# A nanobody against a DUF4160 domain-containing protein

The target is a DUF4160 domain-containing protein from Bacteriovoracaceae, and the sequence shown may be one domain of it.

Target sequence: MPKLYEYKGLVIFFYSNEHEPIHVHAQYGDTEGKIEIVLLMGQIVGLKYERVTGRKSLNRSKRLQFEKLVKVLADEIVQSWINYFVLHKKIITKKIDLKL

Starting nanobody: QVQLQESGGGLVQAGGSLRLSCAASGNIRSFNLMGWYRQAPGKERELVASIVRNGLTDYADSVKGRFTISRDNAKNTVYLQMNSLKPEDTAVYYCAAEQFRLSPSTNRYTLVGEYWGQGTQVTVSS

Here is the predicted structure of the unmutated complex.
Amino acid sequence: MPKLYEYKGLVIFFYSNEHEPIHVHAQYGDTEGKIEIVLLMGQIVGLKYERVTGRKSLNRSKRLQFEKLVKVLADEIVQSWINYFVLHKKIITKKIDLKL
Amino acid sequence: QVQLQESGGGLVQAGGSLRLSCAASGNIRSFNLMGWYRQAPGKERELVASIVRNGLTDYADSVKGRFTISRDNAKNTVYLQMNSLKPEDTAVYYCAAEQFRLSPSTNRYTLVGEYWGQGTQVTVSS
């Protein structure tokens, strides 16, 4: 599983076997959530938080941190998705050292 | 060096509209995130609306559908259009901006700038 970001136990990642629409996942302990990055004509037009079927949901604090991180870094996440799934490049994990 | 200056506050009747402006002394495209916060007497400061460098916006549930954040890059200004105002919208409104930097040597994002305006009073009478 390519790991994109780490923030105080929150891990932001892709599953290795994914396809469009673009989803990014976050886990914290045994809890998980995902966000669909909605594209229209190559532009990010929205973000949709979703529960992961069969997984415990992120608590409110972790969900808000995840949503802020994806909102701020959405362009980079889309580029990372393209780099990994289309261009077959490795993901280098980045640490988040700012308060989310 | 970066300065944020709010304007457009005032007194308005319930149901009315106001437009707040936040003029920045620097290029607003250099900020990863800009937004509006508000603080009513006796309450904690809360996020009202935010806009990311790429144009994505977000809103507090209490203002969705009534407030719109936007920006004008040529004027280095961020706006908050406030419609259908209610007495509970009464607060001091603050403009804020954040800059992040990725260190290539450590692959760590850090906050390198956090800027606040002085605030502008919005008062909504019933």
């Amino acid at each position: 599983m390519p790991k994109l970001y780490e923030y105080k136990g929150l891990v932001i990642f892709f599953y290795s076997n994914e396809h469009e629409p673009i989803h990014v996942h976050a886990q914290y302990g045994d809890t998980e959530g995902k966000i669909e990055i909605v594209l229209l004509m190559g532009q990010i037009v929205g973000l949709k938080y979703e529960r992961v079927t069969g997984r415990k949901s992120l608590n409110r604090s972790k969900r808000l941190q995840f949503e802020k991180l994806v909102k701020v870094l959405a362009d980079e996440i889309v580029q990372s998705w393209i780099n990994y799934f289309v261009l077959h490049k490795k993901i280098i994990t980045k640490k988040i050292d700012l308060k989310l | 060096q970066v300065q944020l200056q709010e304007s457009g506050g005032g007194l308005v009747q319930a149901g009315g509209s106001l437009r707040l402006s936040c003029a920045a002394s620097g290029n607003i495209r250099s900020f990863n995130l800009m937004g509006w916060y508000r603080q009513a007497p006796g309450k904690e400061r809360e996020l009202v609306a935010s806009i990311v460098r790429n144009g994505l916006t977000d809103y507090a549930d209490s203002v969705k559908g009534r407030f719109t954040i936007s920006r004008d890059n040529a004027k280095n200004t961020v706006y908050l259009q406030m419609n259908s105002l209610k007495p509970e919208d009464t607060a001091v409104y603050y403009c804020a901006a954040e800059q992040f930097r990725l260190s290539p040597s450590t692959n760590r994002y850090t906050l390198v700038g956090e800027y606040w305006g002085q605030g502008t009073q919005v008062t909504v009478s019933s």

The site includes a helical face bearing target K68, K71, V72, L73, D75 and E76, a strand at I44 to L47, and the C-terminal stretch from I92 to K99. The nanobody meets it mainly through its CDR2 and CDR3 loops. Numbering is sequential along each chain and follows no antibody scheme.

All structures and binding effects here are computed, and none has been measured. Each step makes replacements in the current lead, the best nanobody so far, and is compared with it.

## The helical face and its borders

Q: Does V52->T in CDR2 improve predicted recognition of the target?

A: No, predicted recognition is about the same, and the starting design remains the current lead. Binder V52 packs against target K71 and V72. Threonine, similar in shape but more polar, keeps only K71, and binder S50 loses its hydrogen bond to that lysine. These losses appear tolerable.

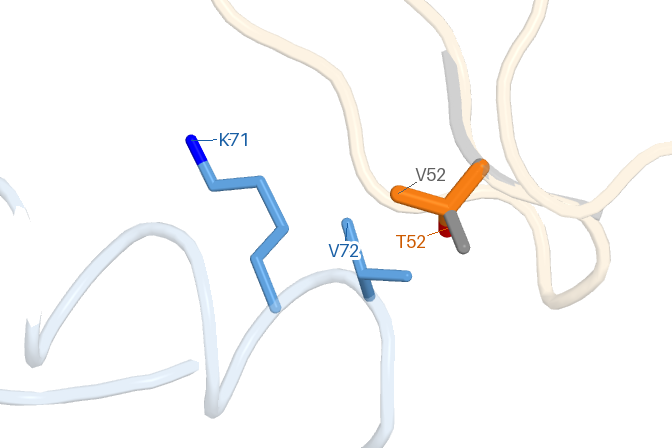
V52->T beside target K71 and V72, with the old side chain gray, the new one orange and target residues blue. Throughout, dashed lines are the polar contacts of just the one model drawn; the text follows the consensus of the predictions, so the two can differ.

Q: Does N32->S/V52->T weaken or strengthen the modelled grip?

A: It weakens the modelled grip, and the pair is dropped. Binder position 32, in CDR1, only grazes target V72 as either asparagine or serine, while T52 again rests on target K71. Since V52->T alone is neutral, adding N32->S seems to be the problem, though the contacts do not show why.

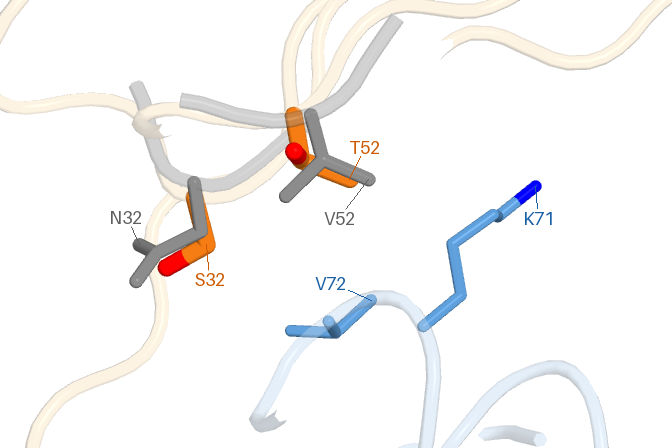
N32->S/V52->T with target K71 and V72.

Q: How does F100->D/L111->I in CDR3 alter predicted recognition?

A: Predicted recognition worsens sharply, and neither replacement is kept. Binder F100 lies against target V72 and L98, and binder L111 brushes L98. The variant has no reliable modelled placement. A charge on that hydrophobic patch is plausibly costly, but the effects of the two replacements cannot be separated.

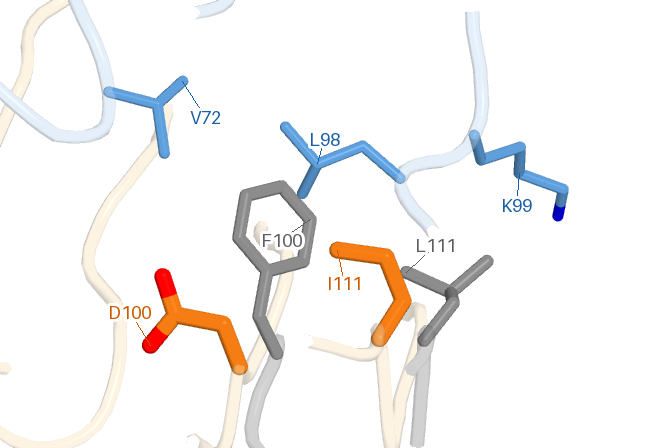
F100->D/L111->I with target V72, L98 and K99.

Q: Does N54->R in CDR2 reduce the predicted hold on the target?

A: Yes, the predicted hold is greatly reduced, so N54 stays. This binder asparagine packs against target D75 and hydrogen-bonds to it. Arginine could in principle pair with an aspartate, yet no convincing bound arrangement emerges. Its long side chain may not fit where the compact amide does.

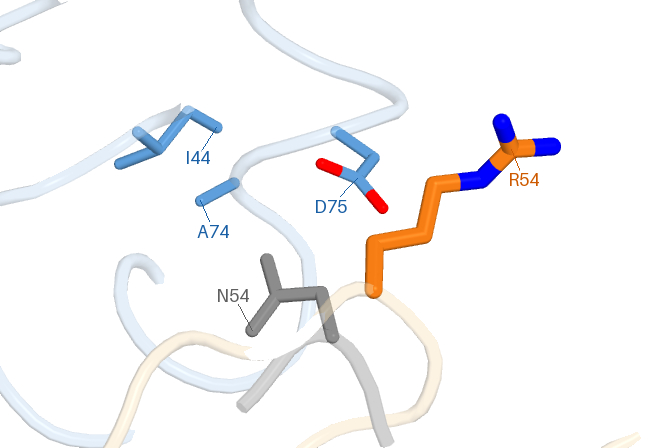
N54->R with target I44, A74 and D75.

## The C-terminal strand and the helix beside it

Q: Does R108->T in CDR3 make this a better binder in the model?

A: Yes, it is predicted to bind better and becomes the current lead. Binder R108 packs on target K95 and forms a salt bridge with D97. Threonine gives up the bridge and packs on both residues, while binder T110 loses touch with D97. This part of CDR3 pairs with the target strand through backbone hydrogen bonds, and threonine's preference for extended backbones may outweigh an exposed charge pair.

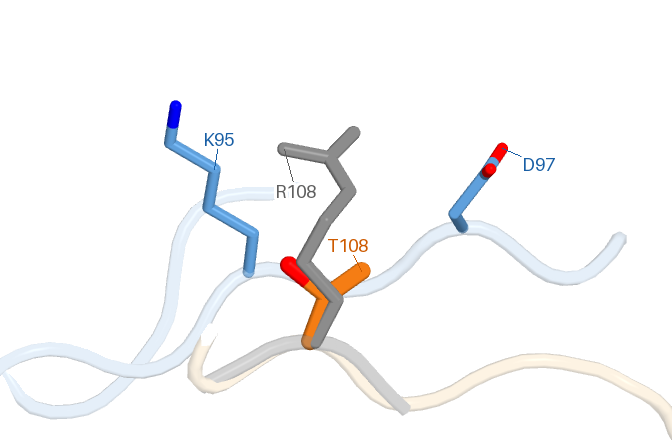
R108->T with target K95 and D97.

Q: How does S50->Q in CDR2 affect the computed favourability of binding?

A: Computed favourability is essentially unaffected, so S50 stays. Glutamine loses the serine's hydrogen bond to target K71 and finds no lasting partner. Binder L56 and the backbone of T57 engage K71 instead, and binder Y109 reaches target L98, but binder E98 loses its salt bridge to target K68. The gains and losses seem to cancel.

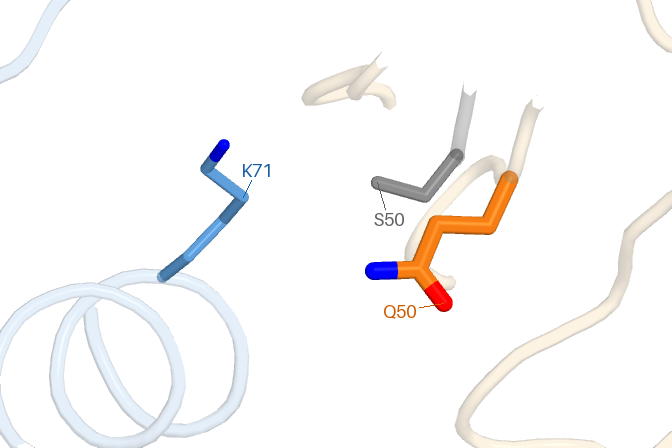
S50->Q with target K71.

Q: Does T108->I improve predicted recognition?

A: No, predicted recognition worsens, and T108 is retained. Binder T108 touches target K95 and D97, whereas isoleucine touches only D97. Both side chains are branched and suit strands, so shape preference alone seems insufficient. A larger, wholly nonpolar group probably sits poorly beside these charged residues.

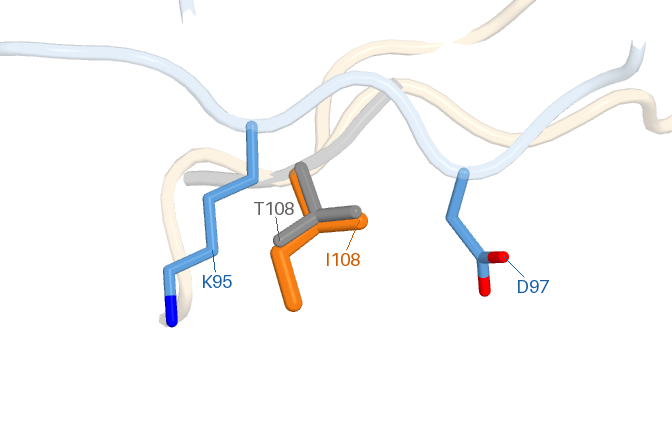
T108->I with target K95 and D97.

Q: Does N107->Y in CDR3 weaken or strengthen the modelled grip?

A: Neither, the modelled grip is essentially unchanged, and N107 stays. Both binder residues pack on target K94 and make a backbone hydrogen bond with K95. The ring also reaches target I92, and binder L56 gains contact with target K71, without evident benefit. The shared backbone bond may be what matters here.

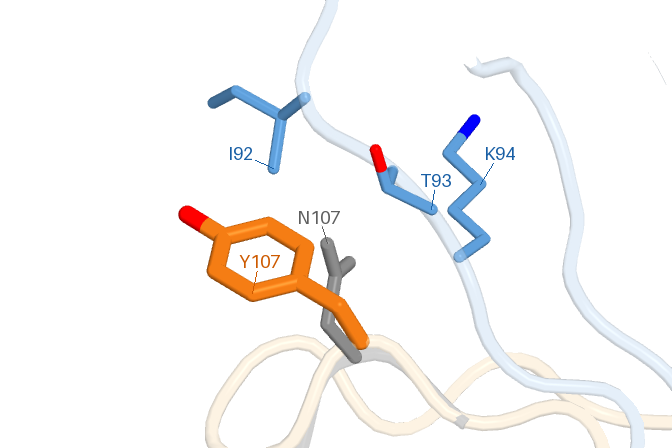
N107->Y with target I92, T93 and K94.

## Around target K68, K71 and V72

Q: How does L33->Y in CDR1 alter predicted recognition?

A: Predicted recognition is about the same, and the current lead stands. Binder L33 makes only glancing contact with target K68 and K71. Tyrosine settles against K68, as aromatic rings often do along a lysine's carbon chain, but this seems to add little.

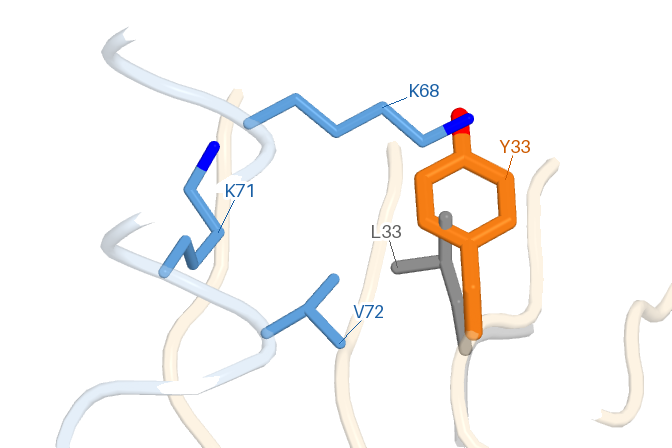
L33->Y with target K68, K71 and V72.

Q: Does V52->D reduce the predicted hold?

A: Yes, the predicted hold drops steeply, so V52 stays. Aspartate keeps the valine's contact with target K71, without forming a salt bridge, and loses V72. The binder's CDR2 contacts also shift: N54 trades packing on target D75 for I44, and L56 gains target G46 and a backbone hydrogen bond to K71. Threonine loses V72 harmlessly, so a partly buried charge is the likelier cause.

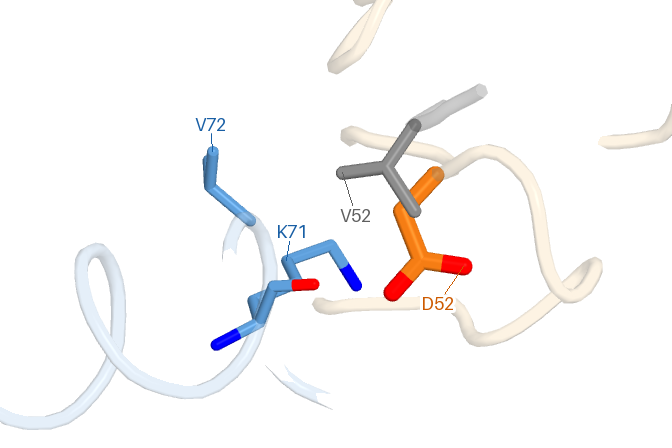
V52->D with target K71 and V72.

## CDR3 along target K95 to K99

Q: Does L111->W make this a better binder in the model?

A: No, it is predicted to be a worse one and is set aside. At this binder position, leucine and tryptophan both only skim target D97 and L98. Binder Y109 gains packing on L98, while binder V52 loses target V72. The large ring earns no close contact of its own, but the contacts do not clearly explain the decline.

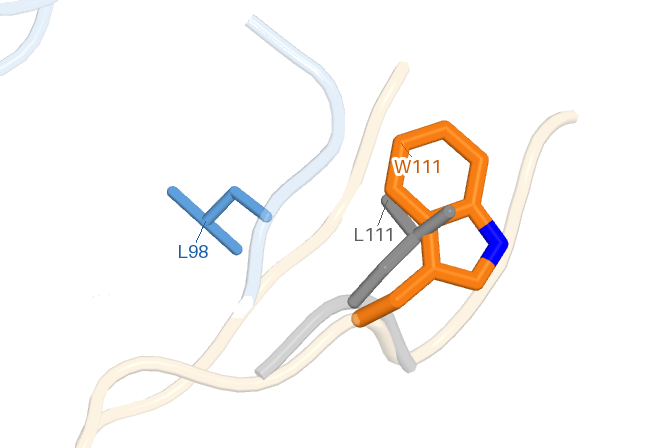
L111->W with target L98.

Q: How does F100->L affect the computed favourability of binding?

A: Computed favourability hardly moves, and F100 stays. The binder's phenylalanine spans target V72 and L98, while leucine reaches only L98. A smaller hydrophobic side chain apparently suffices, so the aromatic ring looks optional.

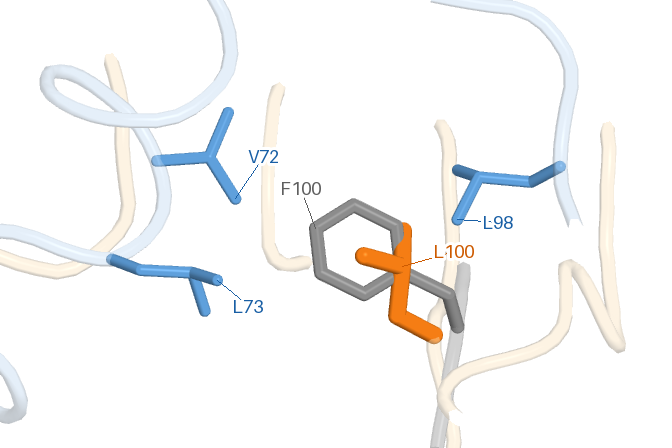
F100->L with target V72, L73 and L98.

Q: Does L111->Y improve predicted recognition?

A: No, predicted recognition is much the same, leaving the current lead in place. Unlike the loosely placed leucine, the binder's tyrosine packs on target L98 and K99 and hydrogen-bonds to the K99 backbone. Binder Y109 gains target L98, and binder T110 regains target D97. That polar bond may explain why tyrosine is tolerated better than tryptophan, yet the added contacts bring no net gain.

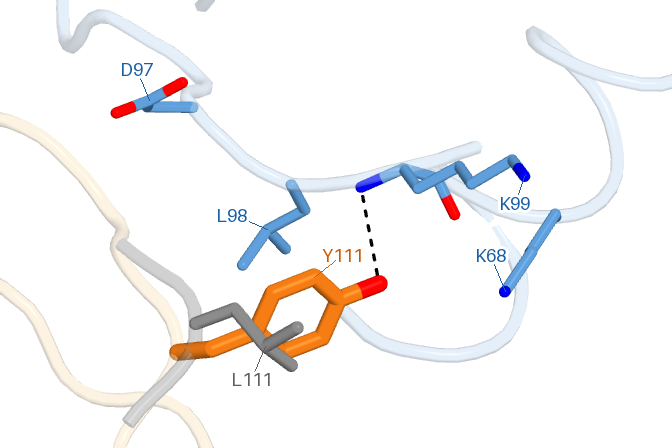
L111->Y with target K68, D97, L98 and K99.

Q: Does T108->S weaken or strengthen the modelled grip?

A: Neither, the modelled grip is about equal, and T108 stays. Serine keeps the contact with target K95 and gives up D97, which binder T110 picks up. With arginine and isoleucine both behind threonine, the likely preference at binder position 108 is a small polar side chain, branched or not.

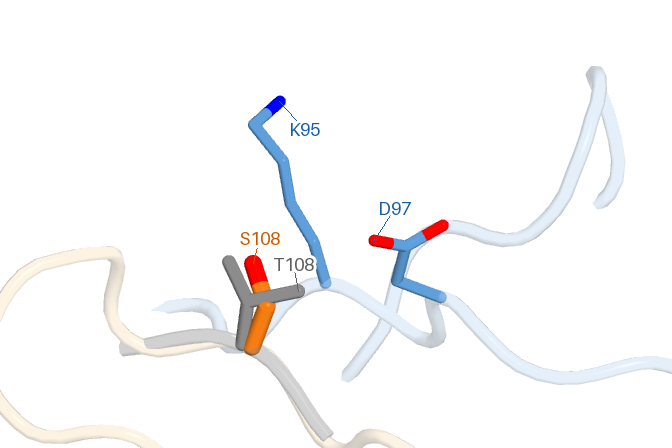
T108->S with target K95 and D97.

Q: How does Y109->H/L111->T alter predicted recognition?

A: Predicted recognition improves, and this variant becomes the current lead. Binder H109 keeps the tyrosine's packing on target L73 and I96, its hydrogen bond to E76 and its backbone bonds with K95 and D97. It no longer packs on E76, but adds packing on K94 and L98 and a backbone bond with L98.

Binder T111 goes beyond the leucine's light touch, pairing its backbone with target D97, packing on L98 and K99, and hydrogen-bonding to the K99 backbone. Binder T110 regains target D97 and binder E114 forms a salt bridge with target K99, though binder V52 loses target V72. More extensive strand pairing is a plausible explanation, but neither replacement is tested alone, so the gain belongs to the pair.

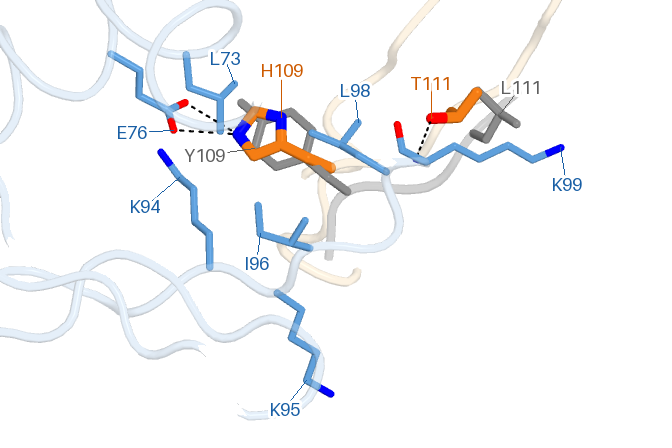
Y109->H/L111->T with target L73, E76, K94, K95, I96, L98 and K99.

## The helix lysines and target K94

Q: Does V52->E reduce the predicted hold?

A: Yes, the predicted hold is severely reduced, and V52 is retained. The binder's valine rests on target K71, but with glutamate no dependable complex is modelled. Together with the aspartate result, this suggests that the position rejects negative charge despite the nearby lysine.

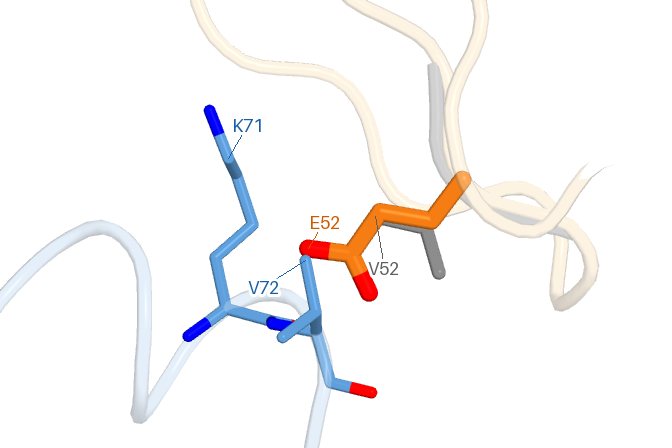
V52->E laid onto the earlier design's pose, with target K71 and V72.

Q: Does L102->Y in CDR3 make this a better binder in the model?

A: Yes, predicted binding is better, and this is the new current lead. Leucine and tyrosine at this binder position both pack on target K94, so no new partner explains the gain. The flat ring may simply lie better along the lysine's side chain.

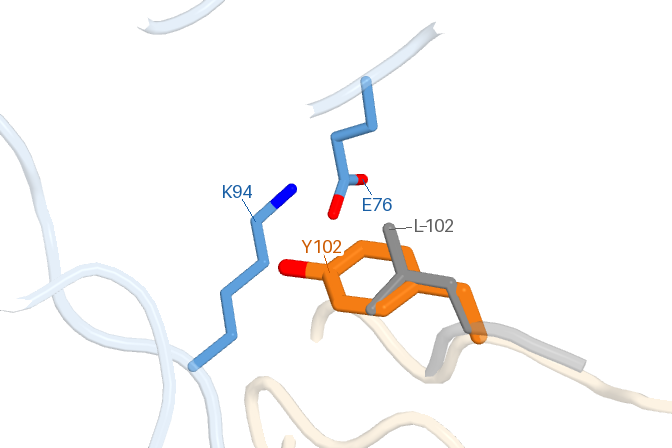
L102->Y with target E76 and K94.

Q: How does E98->G in CDR3 affect the computed favourability of binding?

A: Computed favourability falls a long way, so E98 stays. Glycine removes the binder's salt bridge to target K68 and makes no stable contact. Binder L33, S50 and T111 also lose contacts with target V72, K71 and L98, respectively. New contacts from binder V52 to target V72, binder T57 to target K71 and binder D61 to target R60 do not compensate. The K68 bridge disappears harmlessly with S50->Q, so glycine may also be loosening the loop.

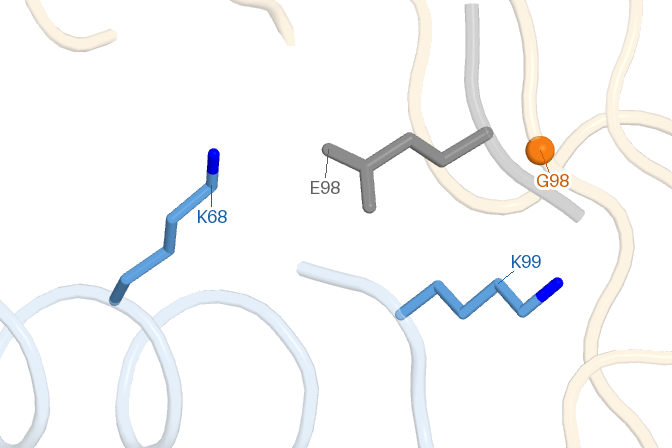
E98->G with target K68 and K99.

Q: Does N107->E improve predicted recognition?

A: No, predicted recognition is essentially unchanged, and N107 stays. In the current lead, this binder asparagine hydrogen-bonds to the backbone of target T93, packs on K94 and pairs its backbone with K95. Glutamate keeps only the backbone pairing. As with tyrosine, the side chain seems secondary.

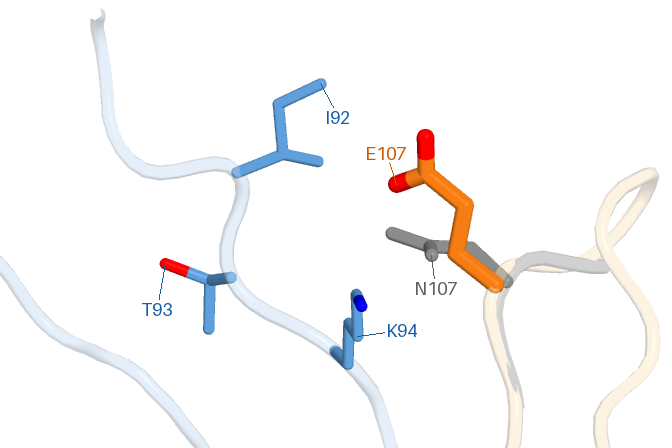
N107->E with target I92, T93 and K94.

## The whole interface

The best design overall carries L102->Y/R108->T/Y109->H/L111->T, all in CDR3. It is predicted to bind far better than the starting nanobody, and its interface is modelled with confidence.

Final nanobody: QVQLQESGGGLVQAGGSLRLSCAASGNIRSFNLMGWYRQAPGKERELVASIVRNGLTDYADSVKGRFTISRDNAKNTVYLQMNSLKPEDTAVYYCAAEQFRYSPSTNTHTTVGEYWGQGTQVTVSS

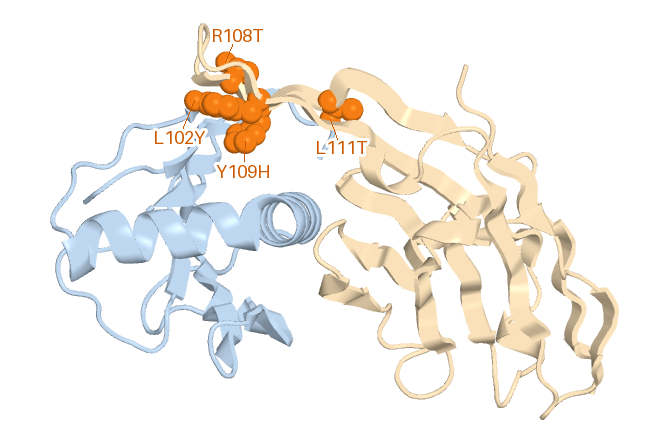
The final complex, with the target pale blue, the binder pale orange and side chains that differ from the start as orange spheres.

## What this target wants

Along the target's C-terminal strand, the predictions favor backbone pairing from binder positions 107, 109 and 111 to target K95 and D97. Binder position 107 accepts varied side chains, while 108 does best with a small polar one. Binder H109 and T111 are favored together, with H109 packing among target L73, I96 and L98 and bonding to E76, and T111 reaching target K99 alongside binder E114. Tyrosine is preferred over leucine at binder position 102, against target K94.

On the helix side, the predictions favor a hydrophobic residue at binder position 100 near target V72 and L98, a small uncharged one at 52 against target K71, asparagine at 54 facing target D75, and glutamate at 98 facing target K68. Binder L56 on target I44 and L47, and binder D58 bridging to target K71, persist in the final model but are never varied.

The predictions argue most strongly against acids at binder position 52, arginine at 54, glycine at 98 and the pair F100->D/L111->I. They also disfavor isoleucine at 108, tryptophan at 111 and N32->S/V52->T. An opposite charge nearby or an extra contact is not enough by itself to improve predicted binding to this target.